# Reading an antibody interface with a putative pre-16S rRNA nuclease

The starting design is an antibody Fv modelled against a putative pre-16S rRNA nuclease from Gammaproteobacteria, resting across the target's strands and a neighbouring helix.

Starting design: VH: QVQLQESGPGLVKPSETLSLTCTVSGFSVSDDYWHWVRQAPGKGLEWLGVIHNGENTFYNTPFTSRLTISVDTSKNQFSLKLSSVTAADTAVYYCARDDLFPLDHWGQGTLVTVSS VL: EIVLTQSPDFQSVTPKEKVTITCRASQSVRPLLHWYQQKPDQSPKLLIKHASTLESGIPSRFSGSGSGTDFTLTINSLEAEDAATYYCQQSLDDPQTFGQGTKLEIK

Target: MAALRLLLGIDYGTKQIGVAVGQAITGQARELCTLKAQNGVPDWDKVQALINEWKPDAIVVGLPLNMDGTPSDMSARAEKFSRKLNGRFGVTVYTHDERLTTFEAKGERMARGGQKGSYRDNPVDAIAAALLLQGWLDEHPELLNV

The two are predicted to dock like this:
Amino acid sequence: MAALRLLLGIDYGTKQIGVAVGQAITGQARELCTLKAQNGVPDWDKVQALINEWKPDAIVVGLPLNMDGTPSDMSARAEKFSRKLNGRFGVTVYTHDERLTTFEAKGERMARGGQKGSYRDNPVDAIAAALLLQGWLDEHPELLNV
Amino acid sequence: QVQLQESGPGLVKPSETLSLTCTVSGFSVSDDYWHWVRQAPGKGLEWLGVIHNGENTFYNTPFTSRLTISVDTSKNQFSLKLSSVTAADTAVYYCARDDLFPLDHWGQGTLVTVSS
Amino acid sequence: EIVLTQSPDFQSVTPKEKVTITCRASQSVRPLLHWYQQKPDQSPKLLIKHASTLESGIPSRFSGSGSGTDFTLTINSLEAEDAATYYCQQSLDDPQTFGQGTKLEIK
């Protein structure tokens, strides 16, 4: 199987979907863009275009679980969205428990937010996607350089 | 409107340390990925390294023992130090910003000659 | 380290002709393959990013294509100002690497 080298991170929401890109060998995630959604349904042509451009080896979708670890309404929607991504595009999808992101890391990244590349989007949702993808990469140090 | 400008001595003696500074305007040096690339006269481009968030660095393999890239946020600058230089280090040195991986903005380049 | 090999090293070209330059990677770098133009005594200038996306402000006669290990830069109707050296670059793995360059000159 091919090694994981490039990944997308997704912060799923019913109005907005934040997207990040991560490079496994460096262990670093970057904000990418935000997609609009209506009642949790994005423009699937735009999702296809992202997958075609970036050719991710996997996608990581954040799970906003309740603090006690039980499913929330939004985490259940995120899991359903993950299944739709896999079904539509055949890309491996991981989920990531968002409870592990520290308030300090979130606050620091939000304060550092800069201009993004060719996608000019609301940085808050893309930053949230980068934080969850960063958390997933931090839990997988075996992907870094030998 | 990101702009980058290299500065530093154009002549360095062998065995000494080459030290260059890139002044960044139009963007915060602490927020993005900042690269050094060099080009020996008549030769191709050689990637030296990158710094991100003012502290996360990666250096090209031949330079790992000699190269330091650092940031000065108060001056909005990032710097290159290359120790123990030889004539092989004579080159035009460029600083550059990446934008989702490609190097979209480059400084004008500064020639550094290593000669006694 | 990922080696990028460009072909040809040098090409003498006639204005208005179609020019192709290839870049072959020693292992897959898609989509993180970029193309730069460098004129004498100037900094490199980004032309194509992410294999096929044209950078803002670059003339539409330039295009990029390819996947995996084999990439092509195309100039569909060469103009005199396109005489330059062209480099491919991969940024999927660190250390990042450049091809050796392809020099285009006008006949």
């Amino acid at each position: 199987m091919a090694a994981l080298r490039l990944l997308l991170g997704i912060d799923y929401g019913t109005k907005q979907i934040g997207v990040a890109v991560g490079q496994a060998i460096t262990g670093q995630a970057r904000e990418l863009c935000t997609l609009k959604a209506q009642n949790g349904v994005p423009d699937w042509d735009k999702v296809q275009a992202l997958i075609n451009e970036w050719k991710p080896d996997a996608i990581v979708v954040g799970l906003p679980l309740n603090m006690d670890g039980t499913p929330s309404d939004m985490s259940a929607r995120a899991e359903k969205f993950s299944r739709k991504l896999n079904g539509r595009f055949g890309v491996t999808v991981y989920t990531h428990d968002e409870r592990l992101t520290t308030f300090e890391a979130k606050g620091e990244r939000m304060a550092r937010g800069g201009q993004k590349g060719s996608y000019r989007d609301n940085p808050v949702d893309a930053i949230a996607a980068a934080l969850l993808l960063q958390g997933w990469l931090d839990e997988h140090p075996e992907l870094l350089n030998v | 409107q990101v702009q980058l400008q290299e500065s530093g001595p154009g002549l360095v003696k062998p065995s000494e340390t080459l030290s260059l500074t890139c002044t960044v305007s139009g963007f915060s040096v602490s927020d993005d990925y900042w690269h050094w690339v060099r080009q020996a006269p008549g030769k191709g481009l050689e990637w030296l390294g990158v710094i991100h968030n003012g502290e996360n660095t990666f250096y090209n393999t031949p330079f790992t023992s000699r190269l330091t890239i650092s940031v000065d946020t108060s001056k909005n600058q990032f710097s290159l130090k290359l120790s123990s230089v030889t004539a092989a280090d004579t080159a035009v040195y460029y600083c550059a910003r990446d934008d989702l991986f490609p190097l979209d903005h480059w400084g004008q380049g500064t020639l550094v000659t290593v000669s006694s | 380290e990922i080696v990028l090999t460009q072909s040809p090293d040098f090409q003498s070209v006639t204005p208005k002709e179609k020019v192709t330059i290839t870049c072959r990677a020693s292992q897959s770098v898609r989509p993180l393959l970029h193309w730069y133009q460098q004129k004498p005594d100037q900094s490199p200038k980004l032309l194509i990013k992410h294999a096929s996306t044209l950078e803002s402000g670059i003339p539409s006669r330039f295009s990029g294509s390819g996947s995996g290990t084999d990439f092509t830069l195309t100039i569909n109707s060469l103009e005199a100002e396109d005489a330059a050296t062209y480099y491919c670059q991969q940024s999927l793995d660190d250390p990042q690497t450049f091809g050796q360059g392809t020099k285009l000159e006008i006949k």

Antibody residues carry H: or L: for heavy or light chain and are numbered sequentially along each; unprefixed residues belong to the target. Every structure and outcome here is a prediction, with no binding measurements behind it.

In CDR-H3, H:F101 lies against V21, Q23, R30 and W54, while H:D98 pairs with R30. The light chain covers R5, L6, Q23 and the stretch from E53 to K55. This design is the first baseline, and only a variant that scores above the baseline replaces it.

## 1. H:D98→N/L:D94→E

Problem: H:D98 forms a salt bridge with R30, and L:D94 grazes Q23, I25 and T26. What follows from neutralizing one acid and lengthening the other?

Solution: The variant scores far below the baseline and cannot be placed reliably. Losing the salt bridge is a plausible cause, though neither mutation is isolated.

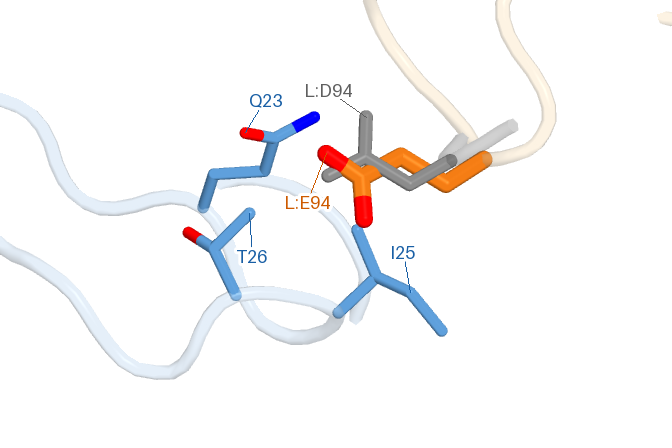
L:D94→E beside Q23, I25 and T26, with the old side chain gray, the new one orange and target residues blue. These views use one predicted model apiece and draw its polar contacts as dashes; a bond that most other predictions lack is treated as absent in the text.

## 2. L:P31→M/L:L92→F

Problem: L:P31 rests on L6 and W54; L:L92 touches R5 and L6 and makes a backbone hydrogen bond with Q23. Do larger hydrophobic residues suit these places?

Solution: Together they score far below the baseline, leaving the pose uncertain. Crowding or the loss of proline's rigidity may be responsible.

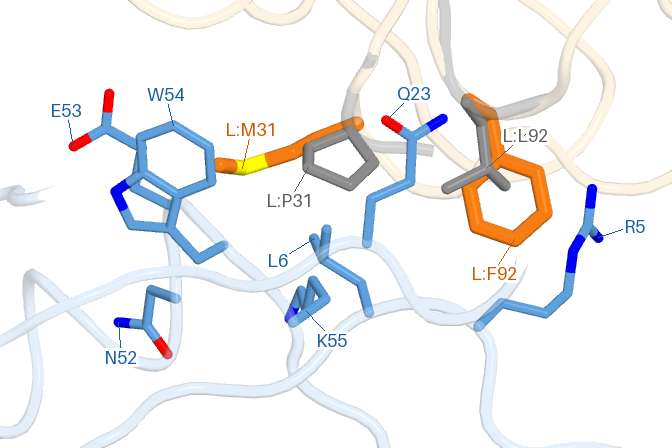
L:P31→M/L:L92→F overlaid on the earlier pose, near R5, L6, Q23 and W54.

## 3. L:R30→T

Problem: In CDR-L1, L:R30 leans against K55. How does a short, neutral threonine fare?

Solution: It scores above the baseline and is carried forward. Threonine keeps the K55 contact, and H:L100 now reaches W54. Removing a long, positive side chain beside a lysine probably helps.

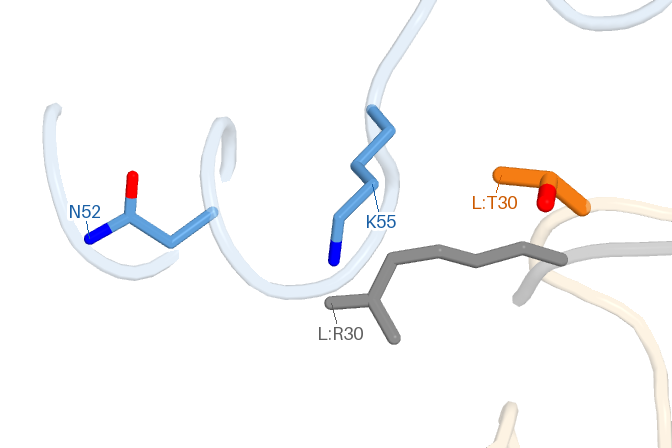
L:R30→T beside N52 and K55.

## 4. L:T30→K

Problem: L:T30 touches K55. What does lysine do here?

Solution: Lysine scores below the baseline. It bridges to D57 and hydrogen-bonds to the K55 backbone, but among other shifts, H:L100 loses W54 and L:P31 loses L6. The new polar contacts may not repay the lost hydrophobic packing.

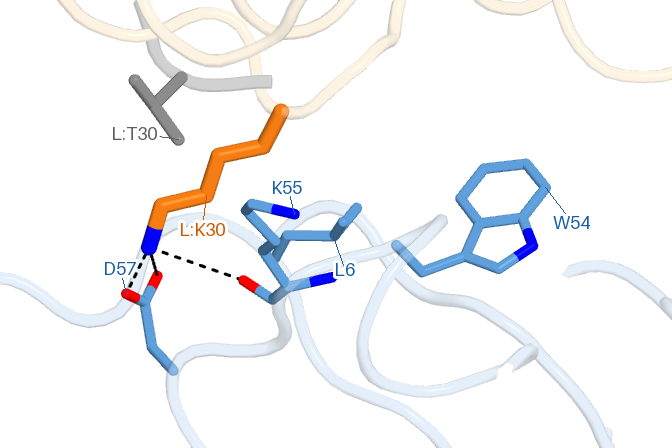
L:T30→K with L6, W54, K55 and D57.

## 5. H:D98→N/L:L92→F

Problem: H:D98 pairs with R30, while L:L92 meets R5, L6 and Q23. How do an amide and an aromatic ring combine?

Solution: The pair scores far below the baseline, with no dependable pose. Each mutation appears in an earlier poor variant, so either could be at fault.

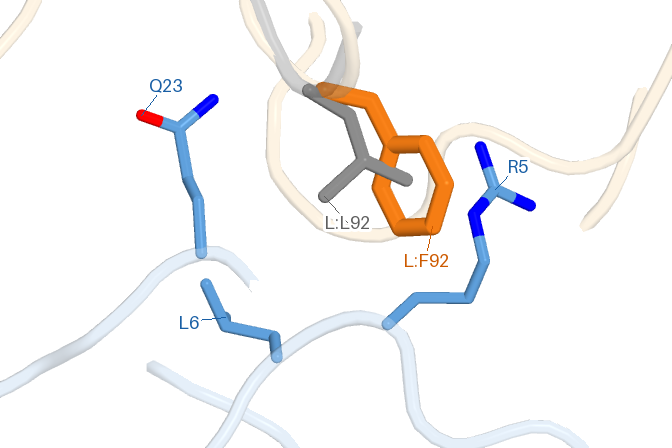
L:L92→F overlaid on the earlier pose, near R5, L6 and Q23.

## 6. L:H50→R

Problem: In CDR-L2, L:H50 hydrogen-bonds to E53 and lies against W54. What changes with arginine?

Solution: The variant scores about level with the baseline, and histidine stays. Arginine forms a salt bridge with E53 and still touches W54, but H:L100 loses W54, perhaps cancelling any gain.

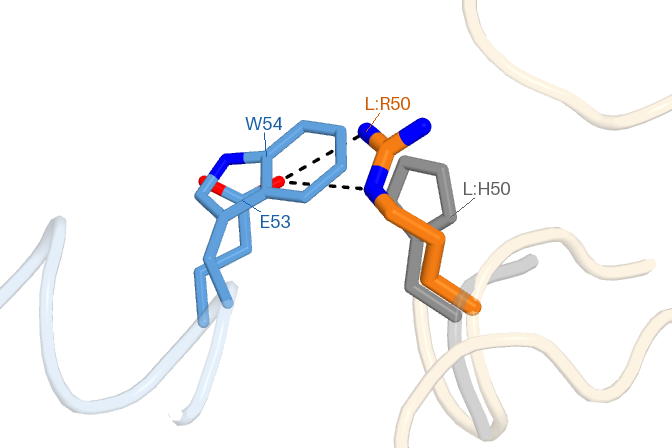
L:H50→R beside E53 and W54.

## 7. L:L32→I/L:D93→E

Problem: L:L32 brushes L6 and W54; L:D93 pairs with R5 and touches I25. Do two conservative mutations matter?

Solution: They score below the baseline. Isoleucine packs against L6 and W54, and glutamate keeps both of aspartate's partners. H:L100 loses W54, which may account for the drop.

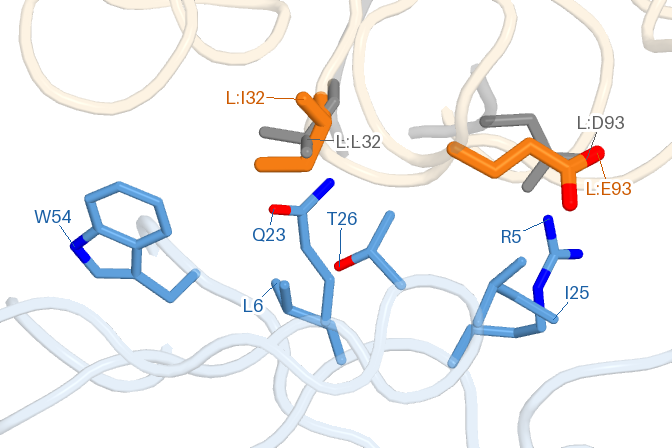
L:L32→I/L:D93→E with R5, L6, I25 and W54.

## 8. H:D32→G

Problem: H:D32, in CDR-H1, has no consistent target contact. What happens without its side chain?

Solution: Glycine scores on a par with the baseline and is not adopted here. It makes no lasting contact either, suggesting that this side chain matters little.

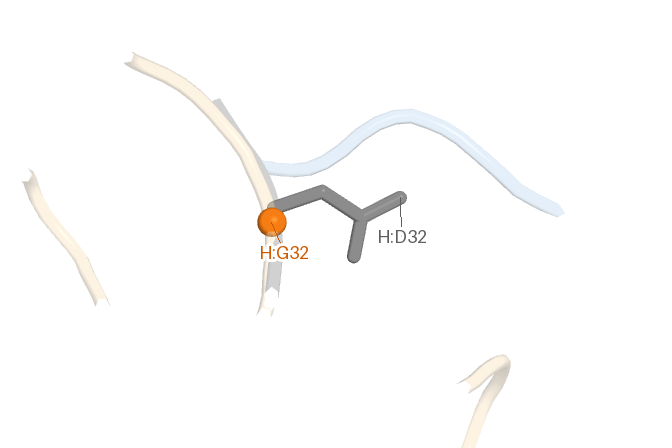
H:D32→G, with no target residue near enough to draw.

## 9. H:D98→Q/L:D93→W

Problem: H:D98 bridges to R30, and L:D93 bridges to R5 while touching I25. How do glutamine and tryptophan compare?

Solution: This variant scores far below the baseline, and its placement is unresolved. Removing the acidic partners of two arginines is a likely cause, though tryptophan's bulk could contribute.

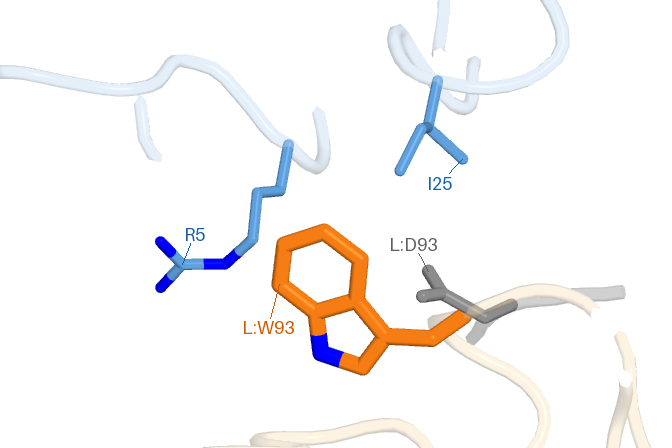
L:D93→W beside R5 and I25.

## 10. L:L92→D

Problem: L:L92, in CDR-L3, lies against both R5 and L6. Does an acid suit that setting?

Solution: Aspartate scores far below the baseline, and no trustworthy pose emerges. Despite the nearby arginine, this position seems to need a nonpolar surface.

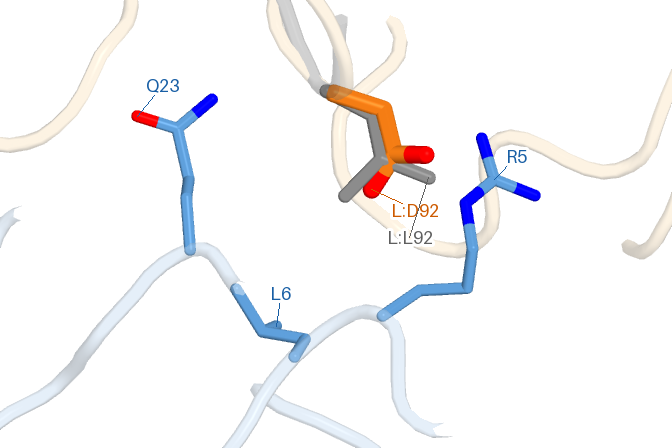
L:L92→D overlaid on the earlier pose, near R5, L6 and Q23.

## 11. H:L100→N/L:H50→F

Problem: H:L100 touches R30, L32 and W54; L:H50 meets E53 and W54. What if the first turns polar and the second nonpolar?

Solution: The combination scores far below the baseline, without a settled pose. It removes both a hydrophobic side chain and the hydrogen-bonding partner of E53, and either loss could matter.

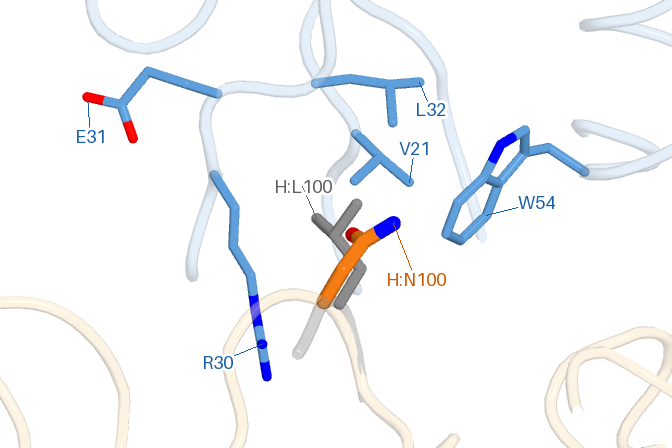
H:L100→N overlaid on the earlier pose, near V21, R30, L32 and W54.

## 12. L:L92→H

Problem: L:L92 combines packing against R5 and L6 with a backbone bond to Q23. How does histidine serve?

Solution: It scores below the baseline. The Q23 bond survives and L:L32 gains contact with Q23, but the R5 and L6 packing goes, as does the bond from L:S28 to R5. Leucine's aliphatic shape apparently fits better.

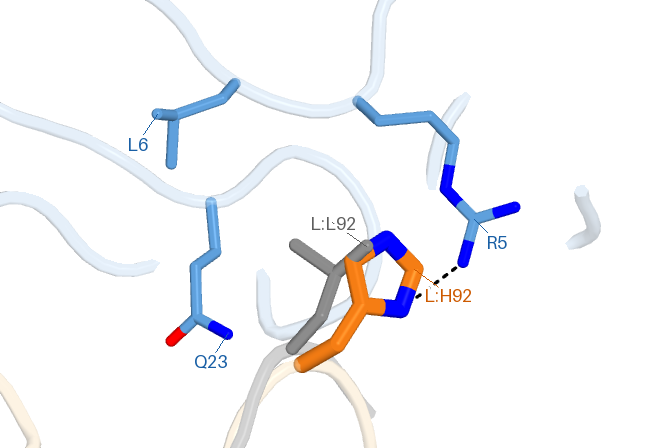
L:L92→H with R5, L6 and Q23.

## 13. L:L32→V

Problem: L:L32, in CDR-L1, only skims L6 and W54. What does shortening it do?

Solution: Valine scores far below the baseline. It grazes W54 alone, and H:L100 loses W54, as in the isoleucine variant. Beta-branching may fit poorly here, but these modest contact changes do not explain so large a drop.

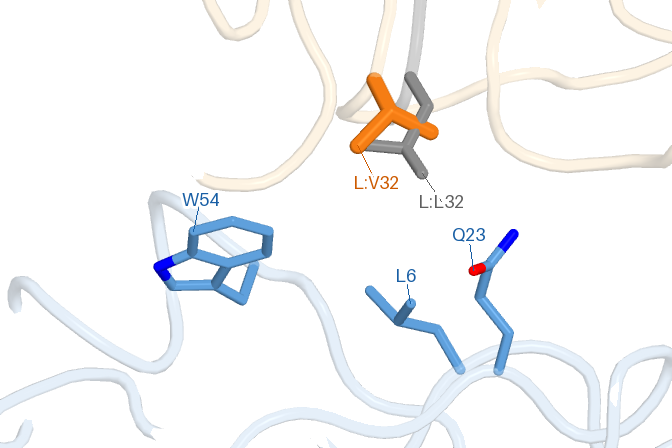
L:L32→V with L6, Q23 and W54.

## 14. L:S28→D

Problem: L:S28, in CDR-L1, has a backbone hydrogen bond with R5. What does a negative charge bring?

Solution: Scoring above the baseline, this variant replaces it. Aspartate packs against R5 and forms a salt bridge, while L:D93 loses its own. L:T30 gains a backbone bond with R5, and L:L92 trades L6 for I25. CDR-L1 may offer R5 a better-placed acid.

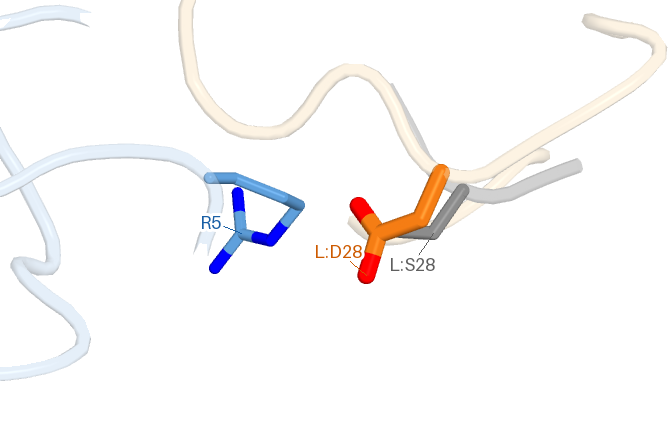
L:S28→D beside R5.

## 15. L:T30→W

Problem: L:T30 now touches K55 and has a backbone bond with R5. How does a large aromatic residue fare?

Solution: Tryptophan scores far below the baseline and yields no credible pose. With arginine and lysine also trailing threonine, the position seems to prefer a small side chain.

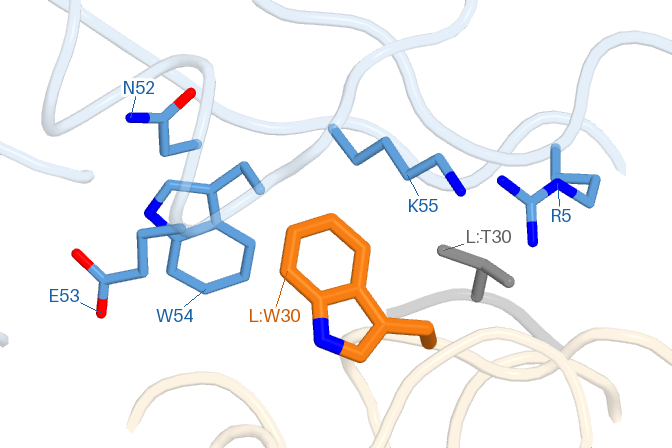
L:T30→W with R5, E53, W54 and K55.

## 16. H:D32→G/L:D94→I

Problem: H:D32 has no steady partner, and L:D94 in CDR-L3 just reaches T26. What comes of replacing both acids?

Solution: The variant scores above the baseline, and both mutations are kept. Isoleucine settles against I25 and T26, while glycine stays disengaged. H:F58 gains T26 and H:H52 gains Q28; L:L92 leaves I25, and the backbone bond with R5 passes from L:T30 to L:D28. Since glycine alone changes little on an earlier baseline, isoleucine's nonpolar packing probably supplies the gain.

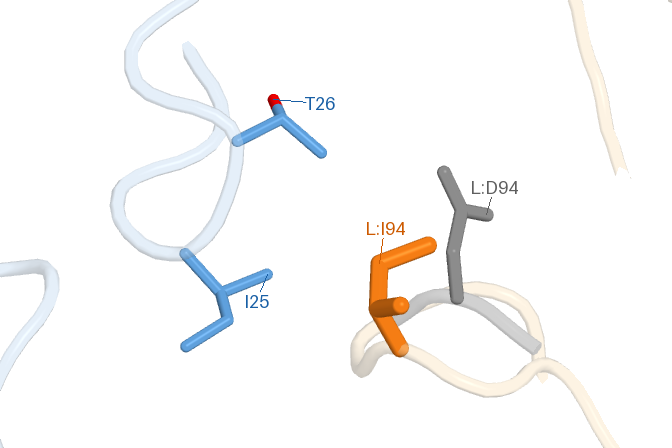
L:D94→I beside I25 and T26.

## What this target wants

The best design carries H:D32→G/L:S28→D/L:R30→T/L:D94→I and scores far above the start, with a confidently predicted interface.

Final design: VH: QVQLQESGPGLVKPSETLSLTCTVSGFSVSDGYWHWVRQAPGKGLEWLGVIHNGENTFYNTPFTSRLTISVDTSKNQFSLKLSSVTAADTAVYYCARDDLFPLDHWGQGTLVTVSS VL: EIVLTQSPDFQSVTPKEKVTITCRASQDVTPLLHWYQQKPDQSPKLLIKHASTLESGIPSRFSGSGSGTDFTLTINSLEAEDAATYYCQQSLDIPQTFGQGTKLEIK

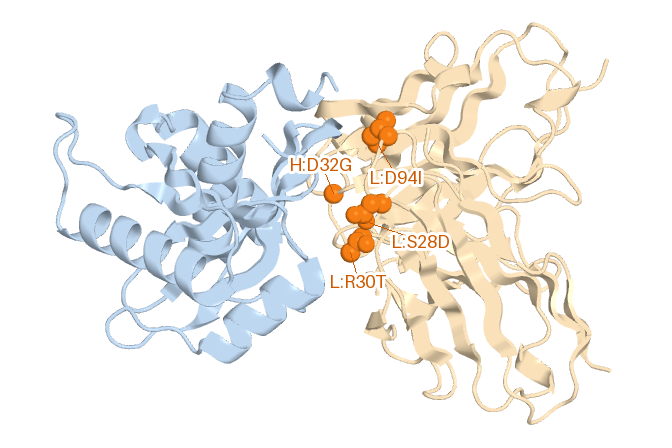
The final complex, with the target pale blue, the binder pale orange and side chains that differ from the start as orange spheres.

The predictions favor a hydrophobic centre, with H:L100, H:F101 and L:P31 around W54, flanked by H:D98 pairing with R30 and a hydrogen-bond donor at L:50 for E53. The final model also places H:D31 and H:N53 against R112, although no variant tests them.

On the light chain, they favor an acid at L:28 near R5, a small neutral residue at L:30, leucines at L:32 and L:92, and probably a nonpolar side chain at L:94. They disfavor long or bulky residues at L:30, valine at L:32 and polar residues at L:92. Neutralizing H:D98 also looks costly, though that evidence comes only from paired mutations.